User: The surface the antibody covers is a patch where a helix carrying Pro14, Ala17, Tyr18 and Phe21 meets a loop from Ile91 to Pro98, with two strand segments and the loop at Lys59 and Tyr60 alongside. It belongs to a DUF1801 domain-containing protein from Bacteroidota. Here are the sequences, with antibody residues numbered straight along each chain.

Target: MKAIDEFYHRQPEPQRAYFLFLREFILGIDPLINESLKYGMPFFSVNGKMFCYLWFHKKYRLPYFGIVEGTLVCDDDFIAEKRARMKILLIESYDDLPLGKIQTTITALLPHYI

Starting antibody, heavy-chain then light-chain variable domain: VH: QVKLVESGGGVVQPGRSLRLSCEASGFTFSEYGMHWVRQAPGKGLEWVAVIRPVGNLTYYADSVKGRFTISRDNSKNTVFMQMDSLRAEDTAVYYCHRVDSRFRRRNSYWGQGTLVTVSS VL: DIQMTQSPSTLSASVGDRVTITCRASQSVYNRLAWYQQKAGKAPKLLIYKISNLQSGVPSRFSGSGSETDFTLTISSLQPDDVATYYCQQSYGETKTFGQGTKVEIK

Predicted starting complex, target first:
């Protein structure tokens, strides 16, 4: 079992289910997207450049979708908090699965990396 | 417009079963968790159960755990609640509920409710 | 389940009075605290989410405060339209729980 597969498998519920679903969704947007485990977090890359990642907000106990180059995102639902470069879309509850927004964002980002 | 319509309530004896349905429209049903909330006559609101949009994750209030089962059929935009081993204290109006918990906004949508009466 | 304890159960005040309702959680719910208003015969209406954010269309006389386990809903100047039962709800845990409710009446 690859290290990244093991990362997903060991996450507690409900984080595990959400991370596995979002993993498959993001990889399915474009065949050029690759995944890797960096800094203990799942990152997604195109042409060797990491552009987004998935992680968990410890304070709110909710998953988030992170953008490495936050200045490329014009949607103000993405927030920096204390991050200098990155922005995140917090999944505000486990009752909310903003797939359309994630897909639109990734589709808009990819030309900057191809 | 978001619309939630409950059905399946009625009068039953203790120990019997009922199945509630809630038909949803006006939103992408598969992206949202669906909840049941009940209110006994003259009493407050009690959250009962949720089925989340991912992985068929379900959670229940302690008062119904083991007796009630929430499920969904995304092809029919419908959430269900199978209620087994009903007790007098389960008598209530049962509401179907969706909440939008987005970062910058929140919406709360409720159905009209369906009455379940459990009496001998 | 996380228990939510509201106080008082019933509150009677005059038009224009400042009204305060408290809600205490059995463990920290961080900022996952909402307030609902329910008028007789109607479905509940969301007033406040994340402790202090007013829902669109809610009058500014409503405010929320608190943190972690102790929360307060305040009506700065009670109006006749505010006669209702008020509920706090936590949405932090796997289960969601409501407080017992506070019925607000005009003297």
């Amino acid at each position: 079992m690859k290290a990244i597969d093991e990362f997903y498998h060991r996450q507690p519920e409900p984080q595990r289910a959400y991370f596995l679903f979002l993993r498959e969704f993001i990889l399915g947007i474009d065949p050029l997207i690759n995944e890797s485990l960096k800094y203990g977090m799942p990152f997604f890359s195109v042409n060797g450049k990491m552009f987004c990642y998935l992680w968990f907000h410890k304070k709110y106990r909710l998953p988030y979708f992170g953008i490495v180059e936050g200045t490329l995102v014009c949607d103000d639902d993405f927030i920096a908090e204390k991050r200098a470069r990155m922005k995140i879309l917090l999944i505000e509850s486990y009752d909310d699965l903003p797939l359309g927004k994630i897909q639109t964002t990734i589709t808009a980002l990819l030309p900057h990396y191809i | 417009q978001v619309k939630l319509v409950e059905s399946g309530g009625g009068v039953v004896q203790p120990g019997r079963s009922l199945r509630l349905s809630c038909e949803a429209s006006g939103f992408t049903f598969s992206e949202y968790g669906m909840h049941w909330v009940r209110q006994a006559p003259g009493k407050g609101l009690e959250w009962v159960a949720v089925i989340r949009p991912v992985g068929n994750l379900t959670y229940y209030a302690d008062s119904v755990k083991g007796r009630f089962t929430i499920s969904r059929d995304n092809s029919k935009n419908t959430v269900f609640m199978q209620m087994d081993s009903l007790r007098a204290e389960d008598t209530a109006v049962y509401y179907c509920h969706r909440v939008d918990s987005r970062f910058r906004r929140r919406n709360s949508y409720w159905g009209q409710g369906t009455l379940v009466t459990v009496s001998s | 389940d996380i228990q939510m304890t509201q106080s008082p159960s019933t509150l009677s005040a005059s038009v224009g009075d400042r009204v305060t309702i408290t809600c205490r959680a059995s463990q920290s719910v961080y900022n996952r605290l909402a307030w609902y208003q329910q008028k007789a015969g109607k479905a509940p209406k969301l007033l406040i989410y994340k402790i202090s954010n007013l829902q669109s269309g809610v009058p500014s006389r409503f405010s929320g405060s608190g943190s972690e386990t102790d929360f307060t809903l305040t009506i700065s100047s009670l109006q006749p339209d505010d006669v209702a039962t008020y509920y706090c709800q936590q949405s932090y845990g796997e289960t969601k729980t409501f407080g017992q409710g506070t019925k607000v009446e005009i003297k």

What holds this pair together in the model?

Model: Every structure and binding effect discussed here is inferred by computation, not observed in an experiment. In the model, much of the interface gathers around an acidic stretch of the target, Glu92, Asp95 and Asp96. Heavy-chain Arg102 forms a salt bridge with Asp96, while light-chain Arg32 and Lys50 both pair with Glu92. Heavy-chain His35 hydrogen-bonds to Asp95. Beside this charged zone, heavy-chain Val54 and Leu57 rest on the greasier helix, Val54 against Ala17, Tyr18 and Phe21 and Leu57 against Pro14 and Ala17. One feature looks awkward: heavy-chain Asp100 lies close to Asp96, which has the same charge.

User: Take heavy-chain tyrosine 59 to alanine. This CDR-H2 tyrosine makes only slight contact with the target's Pro14. What does the replacement do?

Model: Predicted binding is far weaker, so the incumbent stays. The model finds no trustworthy placement for the mutant, and so offers no new contacts to read. Alanine removes a large aromatic side chain, but the light touch on Pro14 does not explain so big a drop.

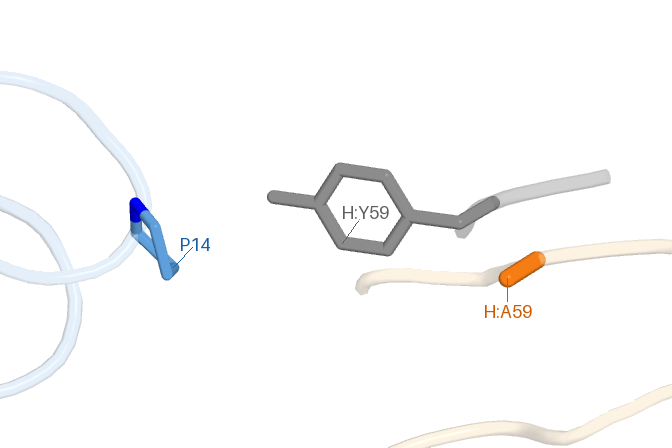
Close-up of heavy-chain tyrosine 59 to alanine near the target's Pro14, with the old side chain gray, the new one orange and the target blue. Throughout, dashed lines are the polar contacts of just the one model drawn; the text counts only contacts that most of the models share.

User: Next, heavy-chain arginine 52 to serine, also in CDR-H2. The arginine lies against the target's Tyr94, in the loop. How does the mutant fare?

Model: It loses heavily: predicted binding is far weaker than the incumbent's, which is kept. Again there is no reliable pose. Serine is much shorter than arginine, so a likely reason is that it leaves the space beside Tyr94 poorly filled.

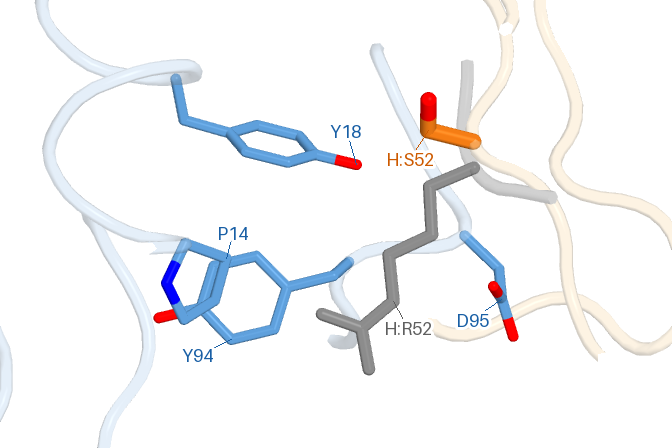
Heavy-chain arginine 52 to serine, laid onto the earlier design's pose, with the target's Pro14, Tyr18, Tyr94 and Asp95.

User: Now CDR-H3, with heavy-chain phenylalanine 103 to serine. The phenylalanine rests on the target's Ile79. What happens when the ring is replaced by a small polar group?

Model: The incumbent is retained, because the mutant's predicted binding is far weaker and its placement cannot be relied on. The probable cause is the loss of a large aromatic surface, which serine's small side chain cannot replace.

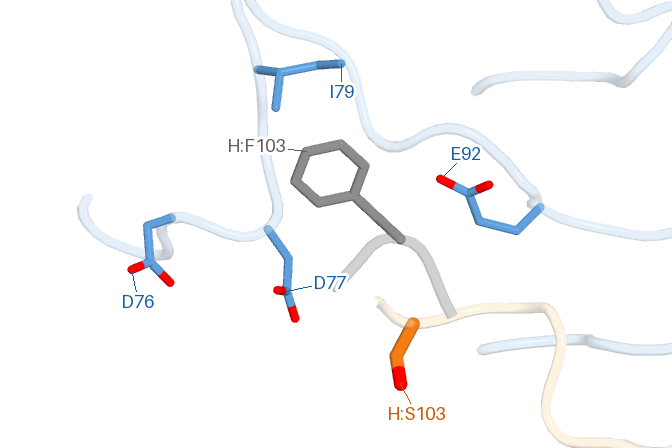
Heavy-chain phenylalanine 103 to serine, laid onto the earlier design's pose, with the target's Asp76, Asp77, Ile79 and Glu92.

User: What about heavy-chain glycine 33 to valine in CDR-H1? The glycine has no side chain to offer, but its backbone hydrogen-bonds to the backbone of the target's Asp95.

Model: Predicted binding is far weaker, and the incumbent carries on unchanged. No dependable pose emerges for the mutant. Valine adds a branched side chain where glycine has only hydrogen, so crowding at this close backbone contact is a reasonable inference.

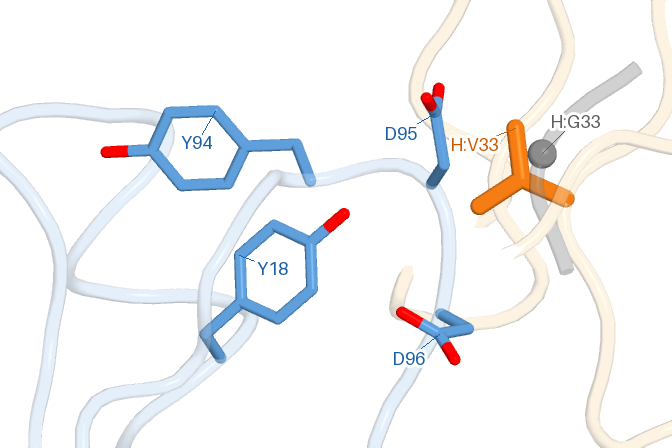
Heavy-chain glycine 33 to valine, with the target's Tyr18, Tyr94, Asp95 and Asp96.

User: Return to heavy-chain position 103, this time with phenylalanine to tyrosine. The incumbent still has the phenylalanine against Ile79. Does one added hydroxyl matter?

Model: Here predicted binding is stronger, and the mutant becomes the incumbent. Tyr103 now lies against the target's Asp77, Leu89, Pro98 and Lys101. Nearby, heavy-chain Ser101 gains a hydrogen bond to Asp96 but leaves Glu92, and heavy-chain Glu31 loses its backbone hydrogen bond to Leu97. Tyrosine keeps the aromatic ring and adds a polar group, which plausibly suits a site that mixes greasy and charged residues.

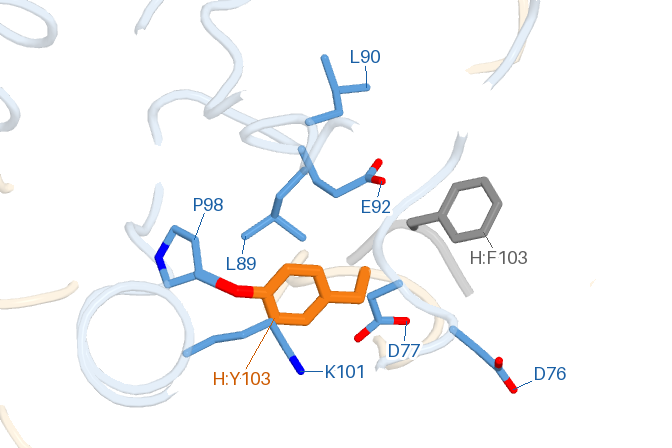
Heavy-chain phenylalanine 103 to tyrosine, with the target's Asp76, Asp77, Leu89, Leu90, Glu92, Pro98 and Lys101.

User: Two positions earlier in CDR-H3, consider heavy-chain serine 101 to leucine. In the incumbent, the serine side chain hydrogen-bonds to the target's Ser93 and Asp96, and its backbone also bonds to Asp96.

Model: Predicted binding is far weaker, so the leucine is not carried forward. Leu101 rests on Ser93, and all the hydrogen bonds of the old serine are gone. Heavy-chain Glu31 and Pro53 do regain contacts with Leu97. The likely reason is that leucine's nonpolar side chain cannot hydrogen-bond to these polar neighbors.

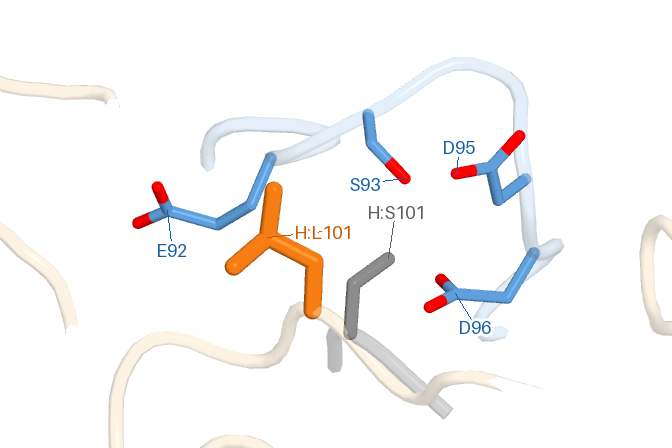
Heavy-chain serine 101 to leucine, with the target's Glu92, Ser93, Asp95 and Asp96.

User: On the other chain, try light-chain tyrosine 92 to isoleucine in CDR-L3. The tyrosine side chain hydrogen-bonds to the backbone of the target's Lys59 and to Arg61, and it lies against Tyr60 and Arg61.

Model: The isoleucine mutant has weaker predicted binding, and the incumbent remains. Ile92 keeps no lasting contact with the target, although heavy-chain Pro53 picks up Leu97. Isoleucine has neither the aromatic ring nor the hydroxyl, so it probably cannot stand in for tyrosine's mix of stacking surface and hydrogen bonding.

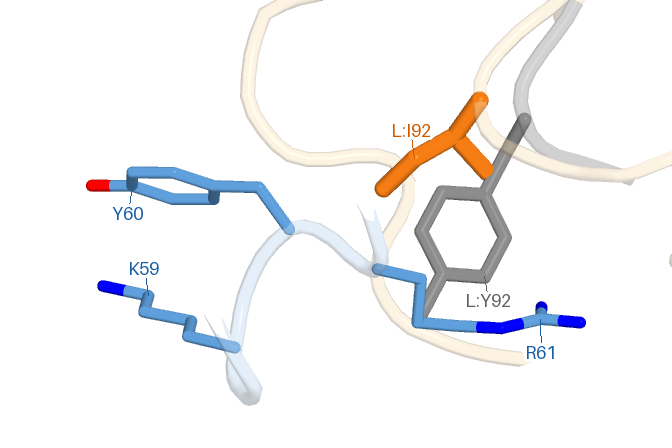
Light-chain tyrosine 92 to isoleucine, with the target's Lys59, Tyr60 and Arg61.

User: Then light-chain asparagine 31 to methionine, in CDR-L1. The asparagine sits against the target's Tyr60. Would a longer, greasier side chain serve there?

Model: Not according to the prediction: binding is modelled as far weaker, and the asparagine stays. The mutant has no credible pose, so its contacts cannot be compared. Swapping a polar side chain for a nonpolar one may be at fault, but the single contact with Tyr60 gives little ground for explaining such a large effect.

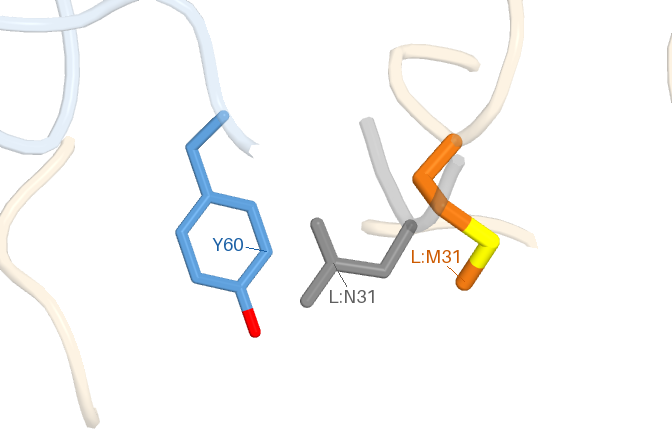
Light-chain asparagine 31 to methionine, with the target's Tyr60.

User: Consider heavy-chain glutamate 31 to histidine in CDR-H1. The glutamate has only slight contact with the target's Asp95, Asp96 and Leu97.

Model: Predicted binding is weaker, and the glutamate is kept. His31 rests on the target's Leu99, so the mutant does gain a clear contact. Removing a negative charge close to two aspartates might have been expected to help, and the contacts do not show why it doesn't.

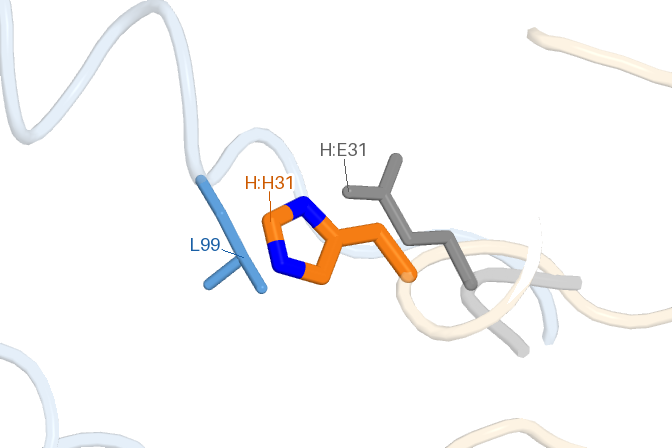
Heavy-chain glutamate 31 to histidine, with the target's Leu99.

User: Back in CDR-L3, look at light-chain lysine 96 to tryptophan. The lysine forms a salt bridge with the target's Asp95, and the replacement gives up that charge.

Model: Even so, predicted binding is stronger, and this mutant is the new incumbent. Trp96 lies against Asp95, heavy-chain Arg102 adds contact with Pro98, and heavy-chain Tyr103 lets go of Leu89. Tryptophan's much larger surface may more than repay the lost charge pair, though the contact changes are mixed and don't settle the point.

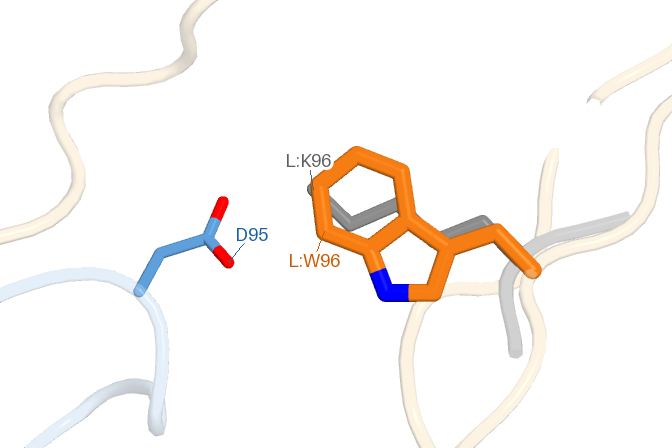
Light-chain lysine 96 to tryptophan, with the target's Asp95.

User: Next is light-chain tyrosine 30 to phenylalanine, in CDR-L1. The tyrosine rests on the target's Lys59, and the replacement removes only its hydroxyl.

Model: Predicted binding is about the same, so the incumbent holds its place. Phe30 touches both Lys59 and Tyr60, while heavy-chain Ser101 loses its hydrogen bond to Asp96. The ring is common to both versions, which suggests that it matters more here than the hydroxyl.

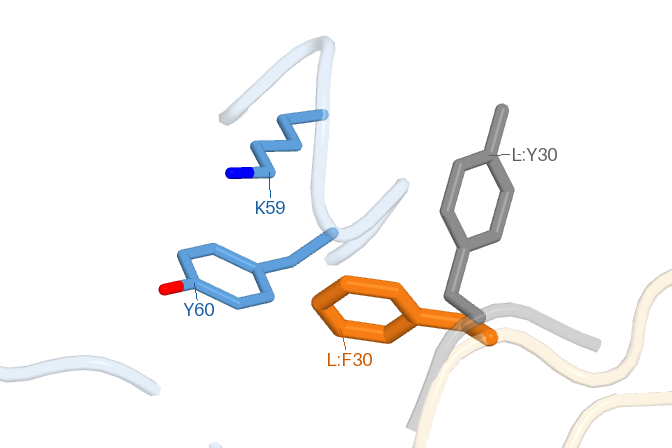
Light-chain tyrosine 30 to phenylalanine, with the target's Lys59 and Tyr60.

User: Now that the light chain carries Trp96, what does heavy-chain tyrosine 103 to phenylalanine do? The tyrosine currently lies against the target's Asp77, Pro98 and Lys101.

Model: It makes predicted binding weaker, and the tyrosine is retained. Phe103 keeps Asp77 and Lys101 but loses Pro98. Heavy-chain Glu31 and Pro53 recover contacts with Leu97, which evidently does not make up the difference. Only the hydroxyl is removed, so it appears to be useful at this position with either residue at light-chain 96.

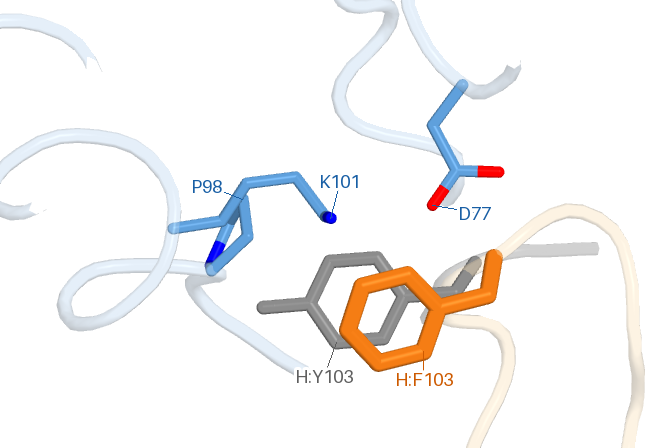
Heavy-chain tyrosine 103 to phenylalanine, with the target's Asp77, Pro98 and Lys101.

User: Heavy-chain position 52 again, with arginine to leucine. In the incumbent, the arginine lies against the target's Tyr94 and forms a salt bridge with Asp95.

Model: Predicted binding is stronger, and the leucine mutant takes over as the incumbent. Leu52 touches both Tyr94 and Asp95. Heavy-chain Tyr103 also regains Leu89, reaches Glu92, and hydrogen-bonds through its side chain to the backbone of Leu90. On the other side of the ledger, His35 no longer rests on Asp95 and Arg102 leaves Pro98. Leucine is nonpolar yet bulkier than serine, so it can plausibly cover Tyr94 without needing a charge partner.

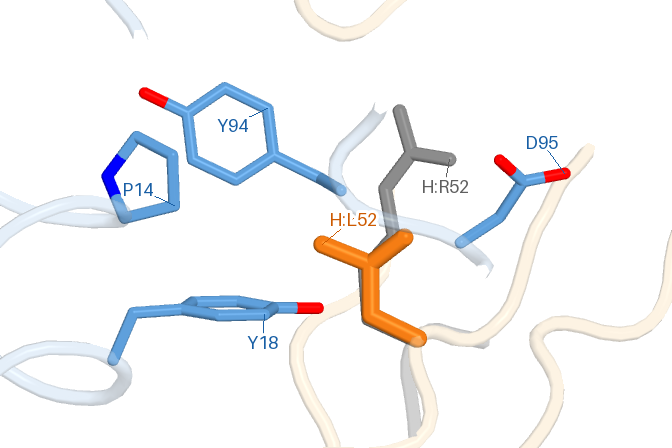
Heavy-chain arginine 52 to leucine, with the target's Pro14, Tyr18, Tyr94 and Asp95.

User: And light-chain asparagine 31 to glutamate? The asparagine now has only light contact with the target's Tyr60.

Model: Predicted binding is weaker, and the asparagine stays. Locally the mutant looks busier, since Glu31 both hydrogen-bonds to Tyr60 and rests on it. Elsewhere, heavy-chain Tyr103 gives up Leu89, Glu92 and the backbone of Leu90. One possible reason is that another negative charge is unwelcome near a target surface already rich in acids.

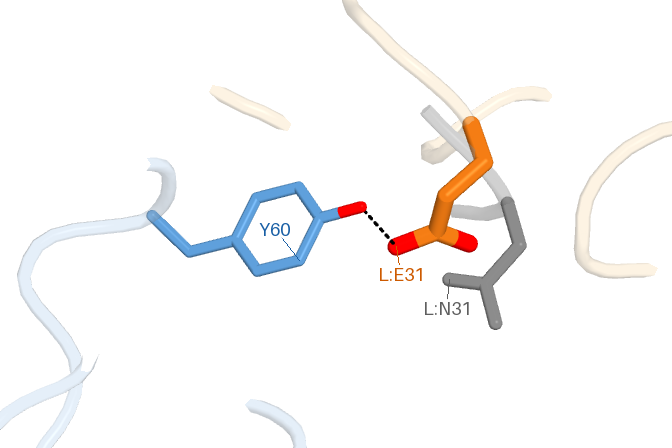
Light-chain asparagine 31 to glutamate, with the target's Tyr60.

User: What about light-chain serine 91 to tyrosine, in CDR-L3? The serine has no steady contact with the target.

Model: Predicted binding is about the same, and the incumbent is kept. Tyr91 makes no steady contact either. Heavy-chain Tyr103 loses the same three contacts as in the glutamate mutant, while Glu31 and Pro53 regain Leu97 and Arg102 regains Pro98. With the side chain away from the target, a small net effect is unsurprising.

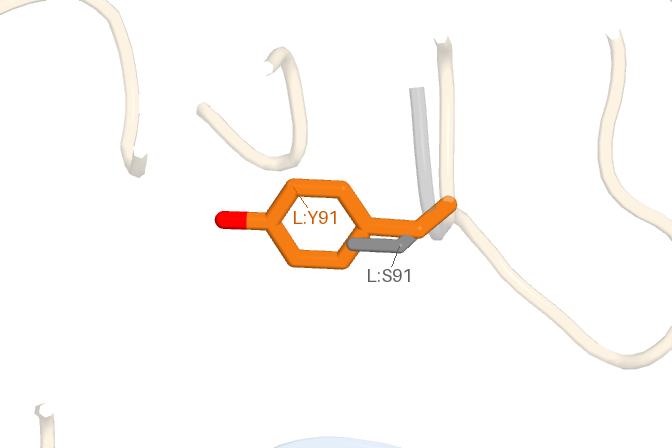
Light-chain serine 91 to tyrosine, with no target residue close enough to be drawn.

User: Which design stands as the overall best, and what does it teach about this target?

Model: The best is the incumbent carrying heavy-chain Tyr103, light-chain Trp96 and heavy-chain Leu52. Its predicted binding is far stronger than the starting antibody's.

Best design, heavy-chain then light-chain variable domain: VH: QVKLVESGGGVVQPGRSLRLSCEASGFTFSEYGMHWVRQAPGKGLEWVAVILPVGNLTYYADSVKGRFTISRDNSKNTVFMQMDSLRAEDTAVYYCHRVDSRYRRRNSYWGQGTLVTVSS VL: DIQMTQSPSTLSASVGDRVTITCRASQSVYNRLAWYQQKAGKAPKLLIYKISNLQSGVPSRFSGSGSETDFTLTISSLQPDDVATYYCQQSYGETWTFGQGTKVEIK

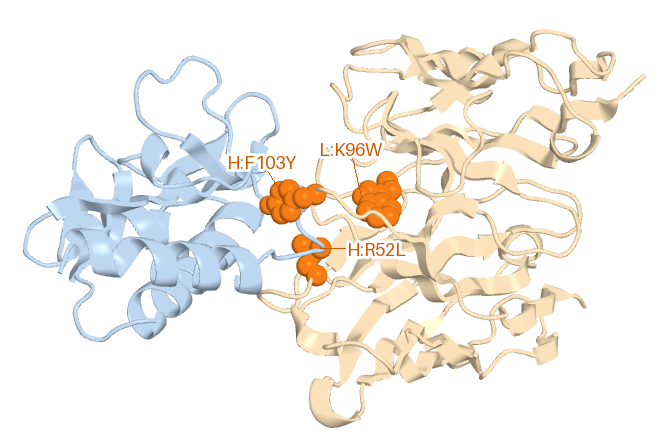
The whole final complex, with the target pale blue, the binder pale orange and the side chains that differ from the start as orange spheres.

The predictions favor an aromatic side chain with a hydroxyl at heavy-chain 103, where tyrosine beats phenylalanine twice and serine fares worst. At heavy-chain 52 they favor nonpolar bulk against Tyr94: leucine improves on arginine, while serine, tried only in the starting antibody, does badly. Light-chain 96 favors tryptophan over lysine beside Asp95, although the reason is less clear.

Heavy-chain 101 calls for something small and able to hydrogen-bond near Ser93 and Asp96, and light-chain 92 for tyrosine over Lys59, Tyr60 and Arg61. Heavy-chain 33 is best left as glycine, and heavy-chain 59 as tyrosine. Light-chain 31 favors neutral, polar asparagine over either methionine or glutamate, and heavy-chain 31 favors glutamate over histidine for no evident reason. Light-chain 30 and 91 tolerate the changes tried.

The positive charges facing Asp96 and Glu92, heavy-chain Arg102 and light-chain Arg32 and Lys50, suit an acidic surface, but no replacement tests them. What the predictions advise against is bulk at the tight backbone contact, greasy side chains in place of hydrogen-bonding ones, and small residues where a broad side chain covers the target.